The target is Cas2, a bacterial CRISPR-associated endoribonuclease: MVTLVIYDIPDDRVRERAATACLDAGLARIQYSAFVGALNTNRRRELYLKLRRVLGESPGNVRLYPVGQKELQLMLEIDNPDPNRPWGPREAGRGRAGNHP

The starting binder is a 78-residue minibinder: SRPERQARTTIATAEWFLEFARAEEDRKSPPFRSILNLLRGVKRALRERLARVEDPELKRELERAIDEIRSLLEENAN

In silico complex, binder last:
């Protein structure tokens, strides 16, 4: 089982601290505000408590989902690369600004 | 230590997705193609861990995971 962490946090500094908390937990970044990693129950709870503290009273949300391999078999994806990029789509997420030139 | 714990989590994550990818019979399926993209992000995370870890055995585990992902990506690039 892996833990998928997704969040929507308007404040740039709080959002950066949330990303740091995910990275410090050993997760891999897969989208601008999405991280994934193999956490047991105790480590998942530790990360949840850390993210709760990071968010504090700031507007936003954080969600931690368990994902198994059987559920992953049902995954669907839509991926529309930007045709104006001669070198191909951008692989690493660097914030949402890349989607709205 | 903290860097070693972080590295072991990232290795376990890589192994989990590699297990899924190796079991997938249809390499053109949406789940398989999506996992290839996820594995690029995991490989980047593994390389970042490799830069911070001192334990030689853990470095070897990180390098092996990186190599397995790279090989899988190359096999399915065309």
């Amino acid at each position: 089982m892996v833990t998928l962490v997704i969040y929507d946090i308007p404040d740039d500094r709080v959002r950066e601290r949330a990303a740091t908390a995910c990275l410090d937990a050993g997760l891999a970044r897969i989208q601008y505000s999405a991280f994934v990693g193999a956490l047991n129950t105790n480590r998942r709870r530790e990360l949840y408590l850390k993210l709760r503290r990071v968010l504090g009273e700031s507007p936003g949300n954080v969600r931690l989902y368990p994902v198994g391999q059987k559920e992953l078999q049902l995954m669907l994806e839509i991926d529309n690369p930007d045709p104006n990029r001669p070198w191909g789509p951008r692989e690493a997420g660097r914030g949402r600004a890349g989607n709205h030139p | 230590s903290r860097p070693e714990r972080q590295a072991r989590t990232t290795i376990a994550t890589a192994e989990w997705f590699l297990e899924f990818a190796r079991a997938e019979e249809d390499r053109k399926s949406p789940p398989f193609r999506s996992i290839l993209n996820l594995l690029r992000g995991v490989k980047r995370a593994l390389r970042e861990r490799l830069a911070r870890v001192e334990d030689p055995e853990l470095k070897r585990e990180l390098e092996r995971a990186i190599d397995e992902i790279r090989s899988l990506l190359e096999e399915n690039a065309n």

Two binder helices cover the site. The first runs from the target's Asp24, Gly26 and Arg43, across Val2 and Val36 on its strands, to a helix bearing Gln69, Leu72 and Gln73. The second passes target Met75, Glu77, Ile30 and Ala28. Every structure and binding effect here is a computer prediction, not a measurement.

## Design 1: positions 16 and 23

Q: Binder Trp16 rests on target Met1, Val2, Gly68, Gln69 and Leu72, while binder Ala23 has no steady partner. Suppose we introduce Trp16→Tyr and Ala23→Gly. What happens to binding?

A: Predicted binding stays put, so we keep the starting design. Tyrosine covers the same residues and adds hydrogen bonds to the backbone of target Val67 and Gln69, perhaps compensating for its smaller ring. Gly23 stays out of contact.

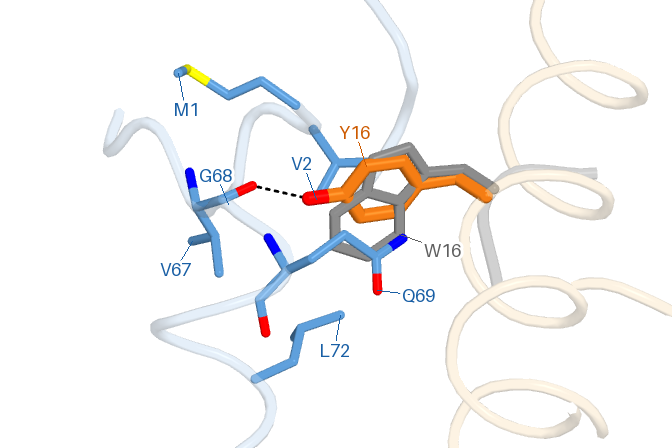
Trp16→Tyr near target Met1, Val2, Gln69 and Leu72, with the old side chain gray, the new one orange and target residues blue. Only one of the repeated predictions is pictured each time, with dashes for its possible hydrogen bonds; the text goes by what most predictions agree on, which may be fewer bonds.

## Design 2: positions 5 and 38

Q: Binder Arg5 lies against target Arg43 despite their like charges, and binder Leu38 packs against target Ile30. Do Arg5→His and Leu38→Thr strengthen binding?

A: No, predicted binding gets weaker. His5 hydrogen-bonds to Arg43, but Thr38 only grazes target Ile30 and Val36. Losing leucine's hydrophobic reach may outweigh any relief of repulsion, though the two effects are not separated.

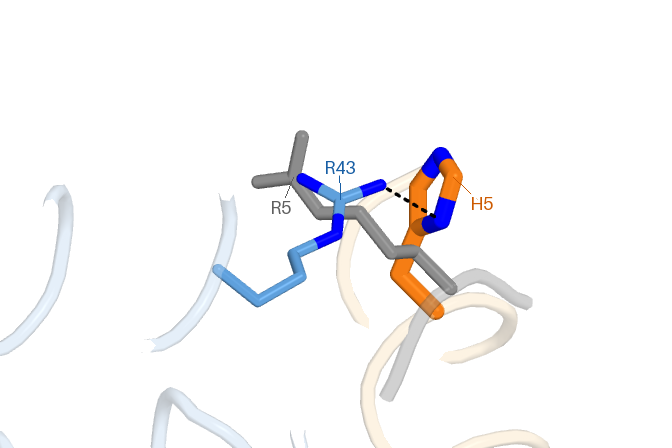
Arg5→His beside target Arg43.

## Design 3: positions 6, 10 and 20

Q: Binder Gln6 and Thr10 hydrogen-bond to the backbone of target Asp24 and Gly26, respectively. Binder Phe20 covers target Gln69, Leu72 and Gln73. Would Gln6→Tyr, Thr10→Leu and Phe20→Thr be a step backward?

A: Yes, predicted binding worsens greatly. Tyr6 keeps its hydrogen bond, but Leu10 can only pack, against target Gly26 and Ala28. Thr20 bonds to the glutamines and loses Leu72. Both the missing backbone bond and the uncovered leucine are plausible costs.

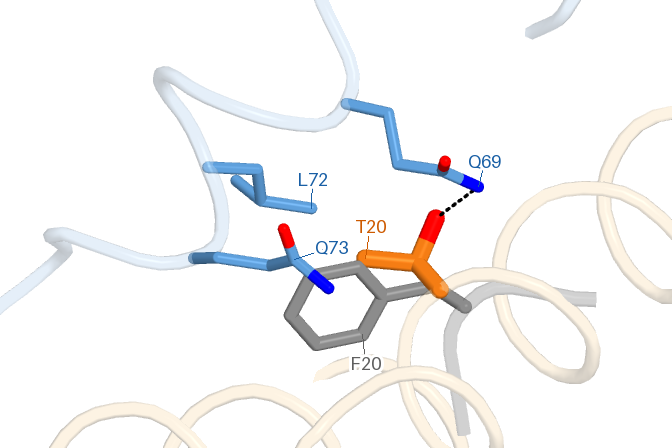
Phe20→Thr with target Gln69, Leu72 and Gln73.

## Design 4: positions 6 and 38

Q: Binder Gln6 both bonds to and leans on target Asp24, and binder Leu38 meets target Ile30. What happens with Gln6→Ala and Leu38→Met?

A: Predicted binding increases, and this becomes the best design so far. Ala6 merely brushes the target, while flexible Met38 reaches target Met75. Binder Arg5 gains a salt bridge to target Glu46, and binder Thr9 a hydrogen bond to target Arg43. The smaller residue may let the first helix settle differently, but neither replacement earns the credit alone.

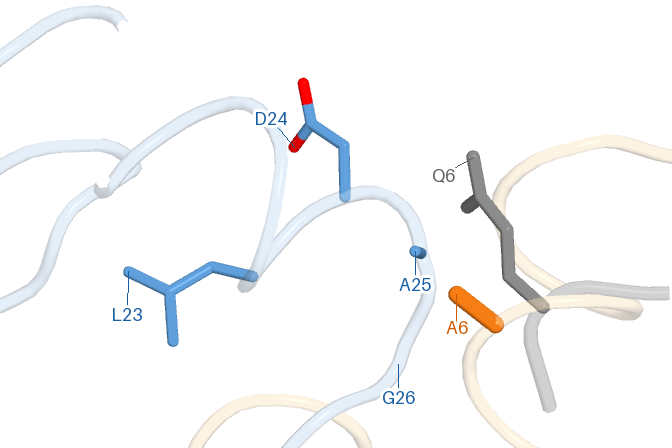
Gln6→Ala beside target Asp24, Ala25 and Gly26.

## Design 5: position 37

Q: In the best design so far, binder Asn37 hydrogen-bonds to target Glu77. Does Asn37→Phe strengthen binding?

A: No, predicted binding stays about the same, and we keep asparagine. The ring settles against target Ile30 and Pro89, while binder Ser34 loses its packing on Glu77. This looks like an even exchange of polar for hydrophobic contact.

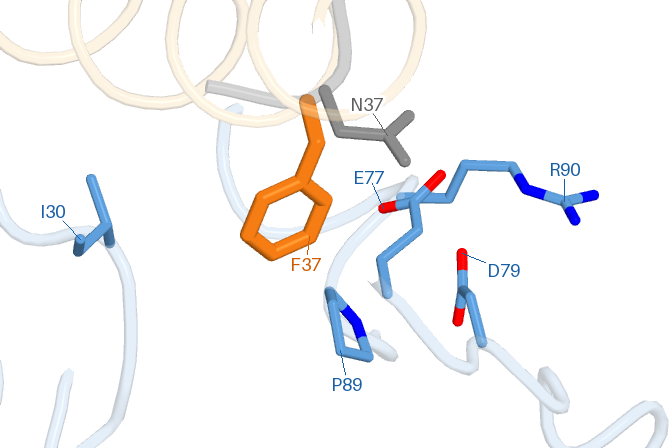
Asn37→Phe among target Ile30, Glu77 and Pro89.

## Design 6: positions 5 and 49

Q: Binder Arg5 touches target Arg43 and pairs with Glu46. Binder Arg49 hydrogen-bonds to the backbone of target Leu23. Would Arg5→Met and Arg49→Tyr set us back?

A: Yes, predicted binding falls sharply. Tyr49 preserves the backbone bond and touches target Gly26. Met5 still lies against Arg43 but cannot form the salt bridge. That loss is a likely contributor, although both positions give up a positive charge.

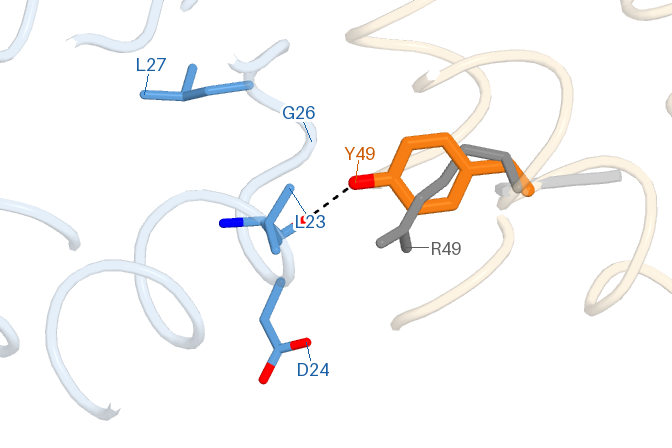
Arg49→Tyr near target Leu23 and Gly26.

## Design 7: positions 6, 10 and 19

Q: Binder Ala6 brushes target Asp24 through Gly26, Thr10 bonds to the Gly26 backbone, and binder Glu19 grazes target Gln69. What follows from Ala6→Ser, Thr10→Asn and Glu19→Gln?

A: Predicted binding decreases greatly, and the binder shifts. Asn10 bonds to the backbone of target Ala38, which Ser6 just reaches, and Gln19 has no steady partner. Binder Arg5 loses its salt bridge and Thr9 its hydrogen bond. A new backbone partner may pull the helix out of register.

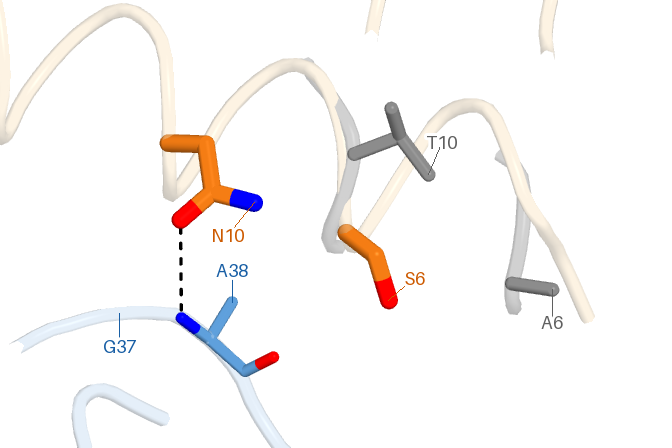
Ala6→Ser and Thr10→Asn near target Gly37 and Ala38, with the old binder laid onto the new pose.

## Design 8: positions 9 and 52

Q: Binder Thr9 sits against target Gly26 and bonds to Arg43, while binder Arg52 skims target Asp24. Do Thr9→Trp and Arg52→Lys tighten binding?

A: No, predicted binding is far weaker. Trp9 lies on target Ala25 and Arg43 without the hydrogen bond, and Lys52 makes no steady contact. Binder Arg5 loses both Arg43 and Glu46, suggesting that the bulky ring disrupts this polar cluster.

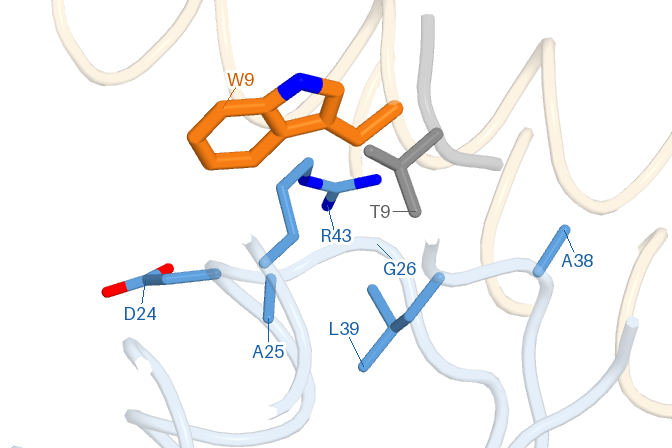
Thr9→Trp among target Ala25, Gly26 and Arg43.

## Design 9: positions 2 and 48

Q: Binder Arg2 has no steady target contact, and binder Glu48 hardly reaches target Leu23. Would Arg2→Asn and Glu48→Ile be a step backward?

A: No, the prediction is more like standing still, and neither is kept. Neither new side chain engages the target, which probably explains why removing these charges matters so little.

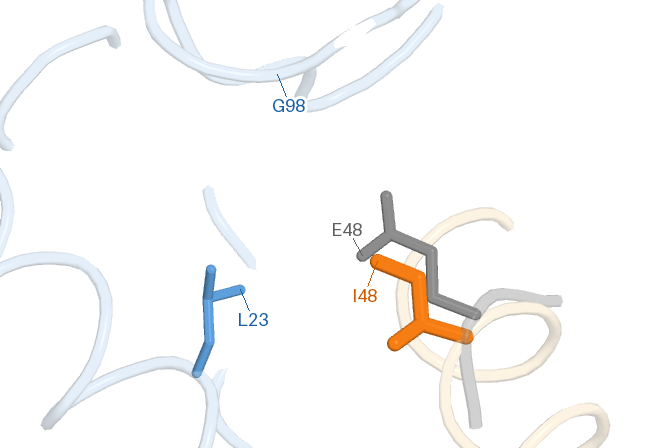
Glu48→Ile with target Leu23 and Gly98.

## Design 10: positions 6 and 45

Q: Binder Ala6 lightly touches target Asp24 through Gly26, and binder Ala45 sits against target Ala28. Suppose we introduce Ala6→Met and Ala45→Asn. What happens?

A: Predicted binding drops steeply. The binder cannot be placed reliably, so there are no new contacts to interpret. Both side chains grow, making crowding a possibility, but only a guess.

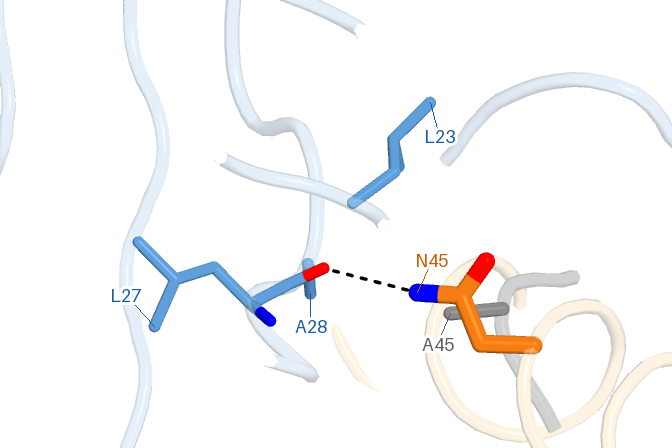
Ala45→Asn near target Leu23, Leu27 and Ala28.

## Design 11: position 45

Q: Binder Ala45 offers just a methyl group to target Ala28. Does Ala45→Trp alone strengthen binding?

A: No, predicted binding gets much weaker. Tryptophan touches target Leu23 and Arg29 as well as Ala28, yet touching more need not mean fitting better. The second helix probably lies too close here to accommodate the ring comfortably.

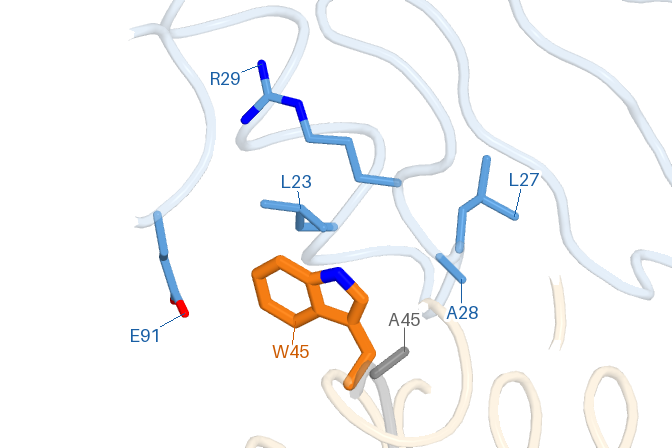
Ala45→Trp with target Leu23, Ala28 and Arg29.

## Design 12: position 19

Q: Binder Glu19 only grazes target Gln69. Would Glu19→Ser be a step backward?

A: No, predicted binding holds level, and glutamate stays. Serine makes the same marginal contact, so neither length nor charge seems important here.

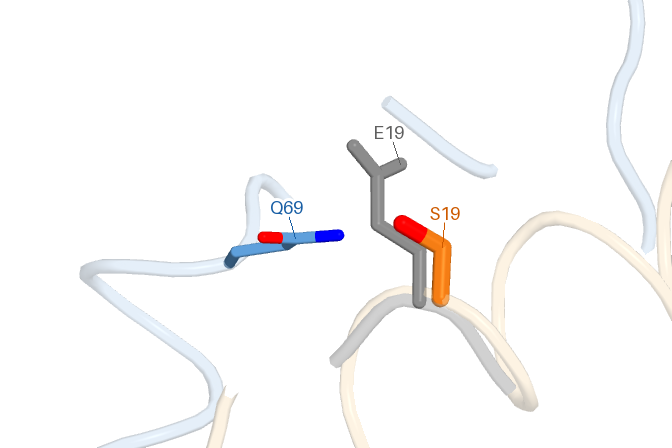
Glu19→Ser beside target Gln69.

## Design 13: position 24

Q: Binder Glu24, in a loop, bonded to target Gln73 at the start but has no steady contact in the best design so far. What happens with Glu24→Gln?

A: Predicted binding increases, and we carry this replacement forward. Gln24 hydrogen-bonds to Gln73. An amide can both donate and accept hydrogen bonds and is easier to strip of water than a carboxylate, which may explain the gain.

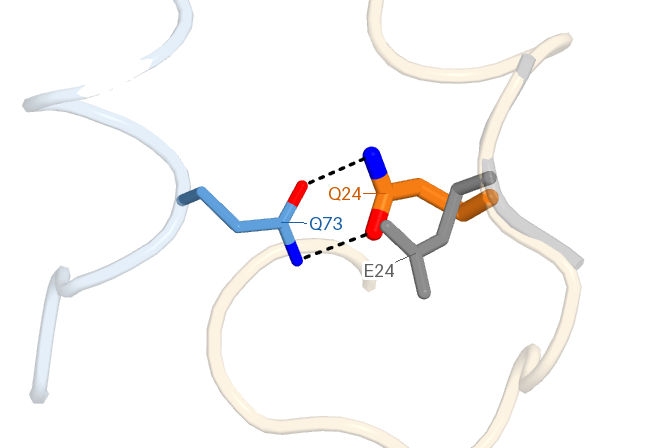
Glu24→Gln beside target Gln73.

## Design 14: position 19

Q: With Gln24 in place, binder Glu19 still skims target Gln69. Does Glu19→Ser strengthen binding now?

A: No, predicted binding stays about the same, and the replacement is set aside. Serine again hardly meets Gln69, consistent with a position on the rim.

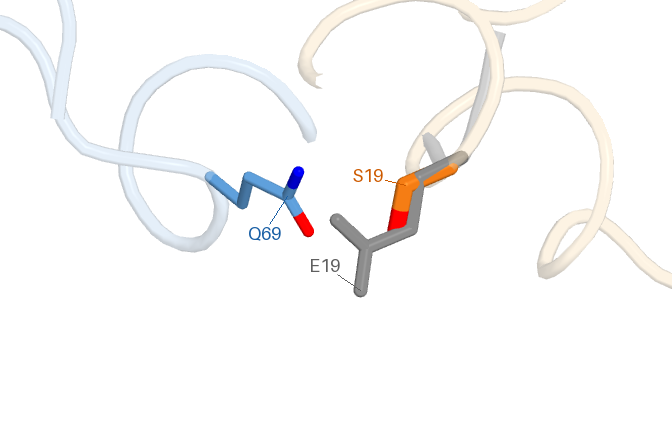
Glu19→Ser with target Gln69.

## Design 15: positions 44 and 45

Q: Binder Arg44 bonds to the backbone of target Arg29 and rests on Ala92, while binder Ala45 meets target Ala28. Would Arg44→Glu and Ala45→Met set us back?

A: Yes, predicted binding worsens. Glu44 loses arginine's contacts and brings a negative charge near target Glu91. Met45 spreads over target Leu23, Leu27 and Ala28. Repulsion, crowding or both could be responsible.

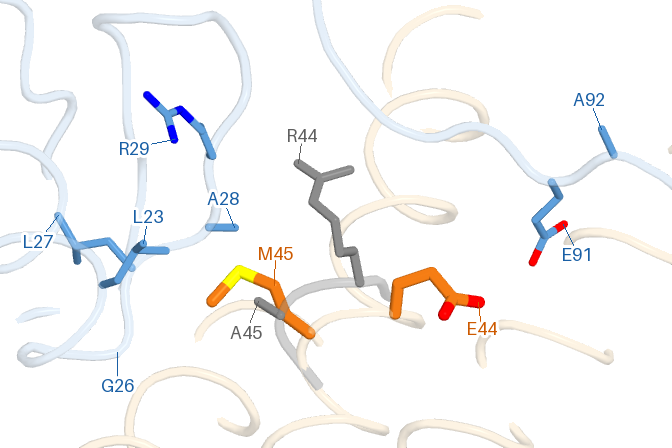
Arg44→Glu and Ala45→Met near target Leu23, Ala28, Arg29 and Glu91.

## Design 16: positions 34, 35 and 48

Q: Binder Ser34 touches target Met75 and bonds to Glu77, binder Ile35 rests on target Leu72, and binder Glu48 grazes target Leu23. What follows from Ser34→Ile, Ile35→Val and Glu48→Asp?

A: Predicted binding increases, and all three enter the best design so far. Ile34 gives up the hydrogen bond but covers target Met75, Leu76 and Glu77. Val35 retains Leu72, and Asp48 has no steady partner. Broader hydrophobic packing at 34 is a plausible reason, though it is not tested alone.

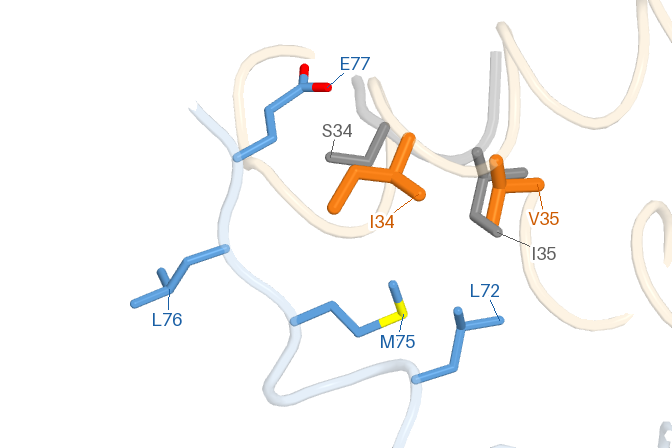
Ser34→Ile and Ile35→Val against target Leu72, Met75, Leu76 and Glu77.

## Design 17: positions 6 and 20

Q: Binder Ala6 brushes target Asp24 through Gly26, and binder Phe20 covers target Gln69, Leu72 and Gln73. Do Ala6→Asp and Phe20→Leu strengthen binding?

A: No, predicted binding gets far weaker. Asp6 forms a salt bridge with target Arg43, and Leu20 keeps phenylalanine's partners. However, binder Gln24, Pro30 and Val35 lose target Gln73, Leu76 and Leu72, respectively. Either replacement might unsettle the fit around that target helix.

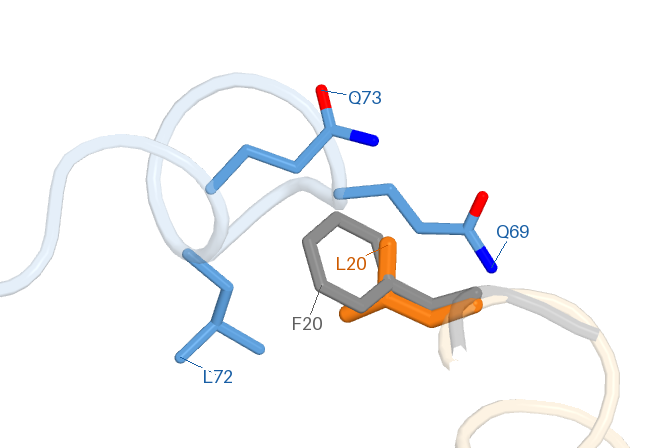
Phe20→Leu with target Gln69, Leu72 and Gln73.

## What the target wants

Design 16 is the best overall, with predicted binding far stronger than at the start. It carries Gln6→Ala, Glu24→Gln, Ser34→Ile, Ile35→Val, Leu38→Met and Glu48→Asp.

Its sequence is: SRPERAARTTIATAEWFLEFARAQEDRKSPPFRIVLNMLRGVKRALRDRLARVEDPELKRELERAIDEIRSLLEENAN

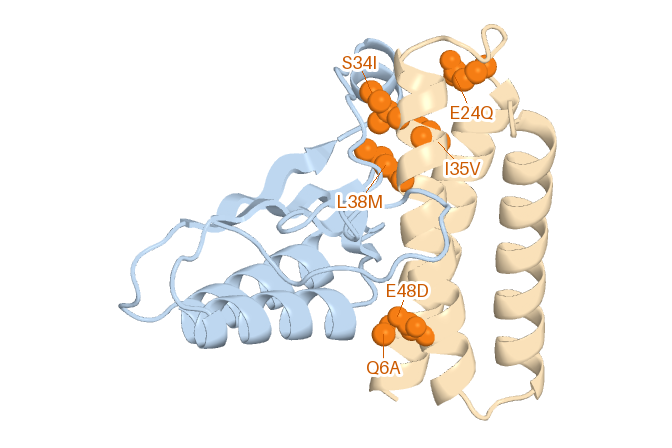
The whole final complex, with the target pale blue, the binder pale orange and side chains that differ from the start as orange spheres.

The predictions favor aromatic cover around target Leu72, supplied by binder Trp16, Phe17 and Phe20, with tyrosine apparently tolerated at 16. Beside these, hydrophobic Ile34, Val35 and Met38 meet target Ile30, Leu72, Met75 and Leu76.

The favored polar contacts join binder Gln24 to target Gln73, Arg5 to target Glu46, Thr9 to target Arg43, and Thr10, Thr13 and Arg49 to the target backbone. Binder positions 2, 19 and 48 seem forgiving, and 37 accepts asparagine or phenylalanine.

The predictions also favor alanine at binder positions 6 and 45, and the clearest thing to avoid is tryptophan at 45. Bulk at 9, replacing Thr10, shrinking 20 or 38, and a negative charge at 44 also accompany weaker predicted binding, though only in combination with other replacements.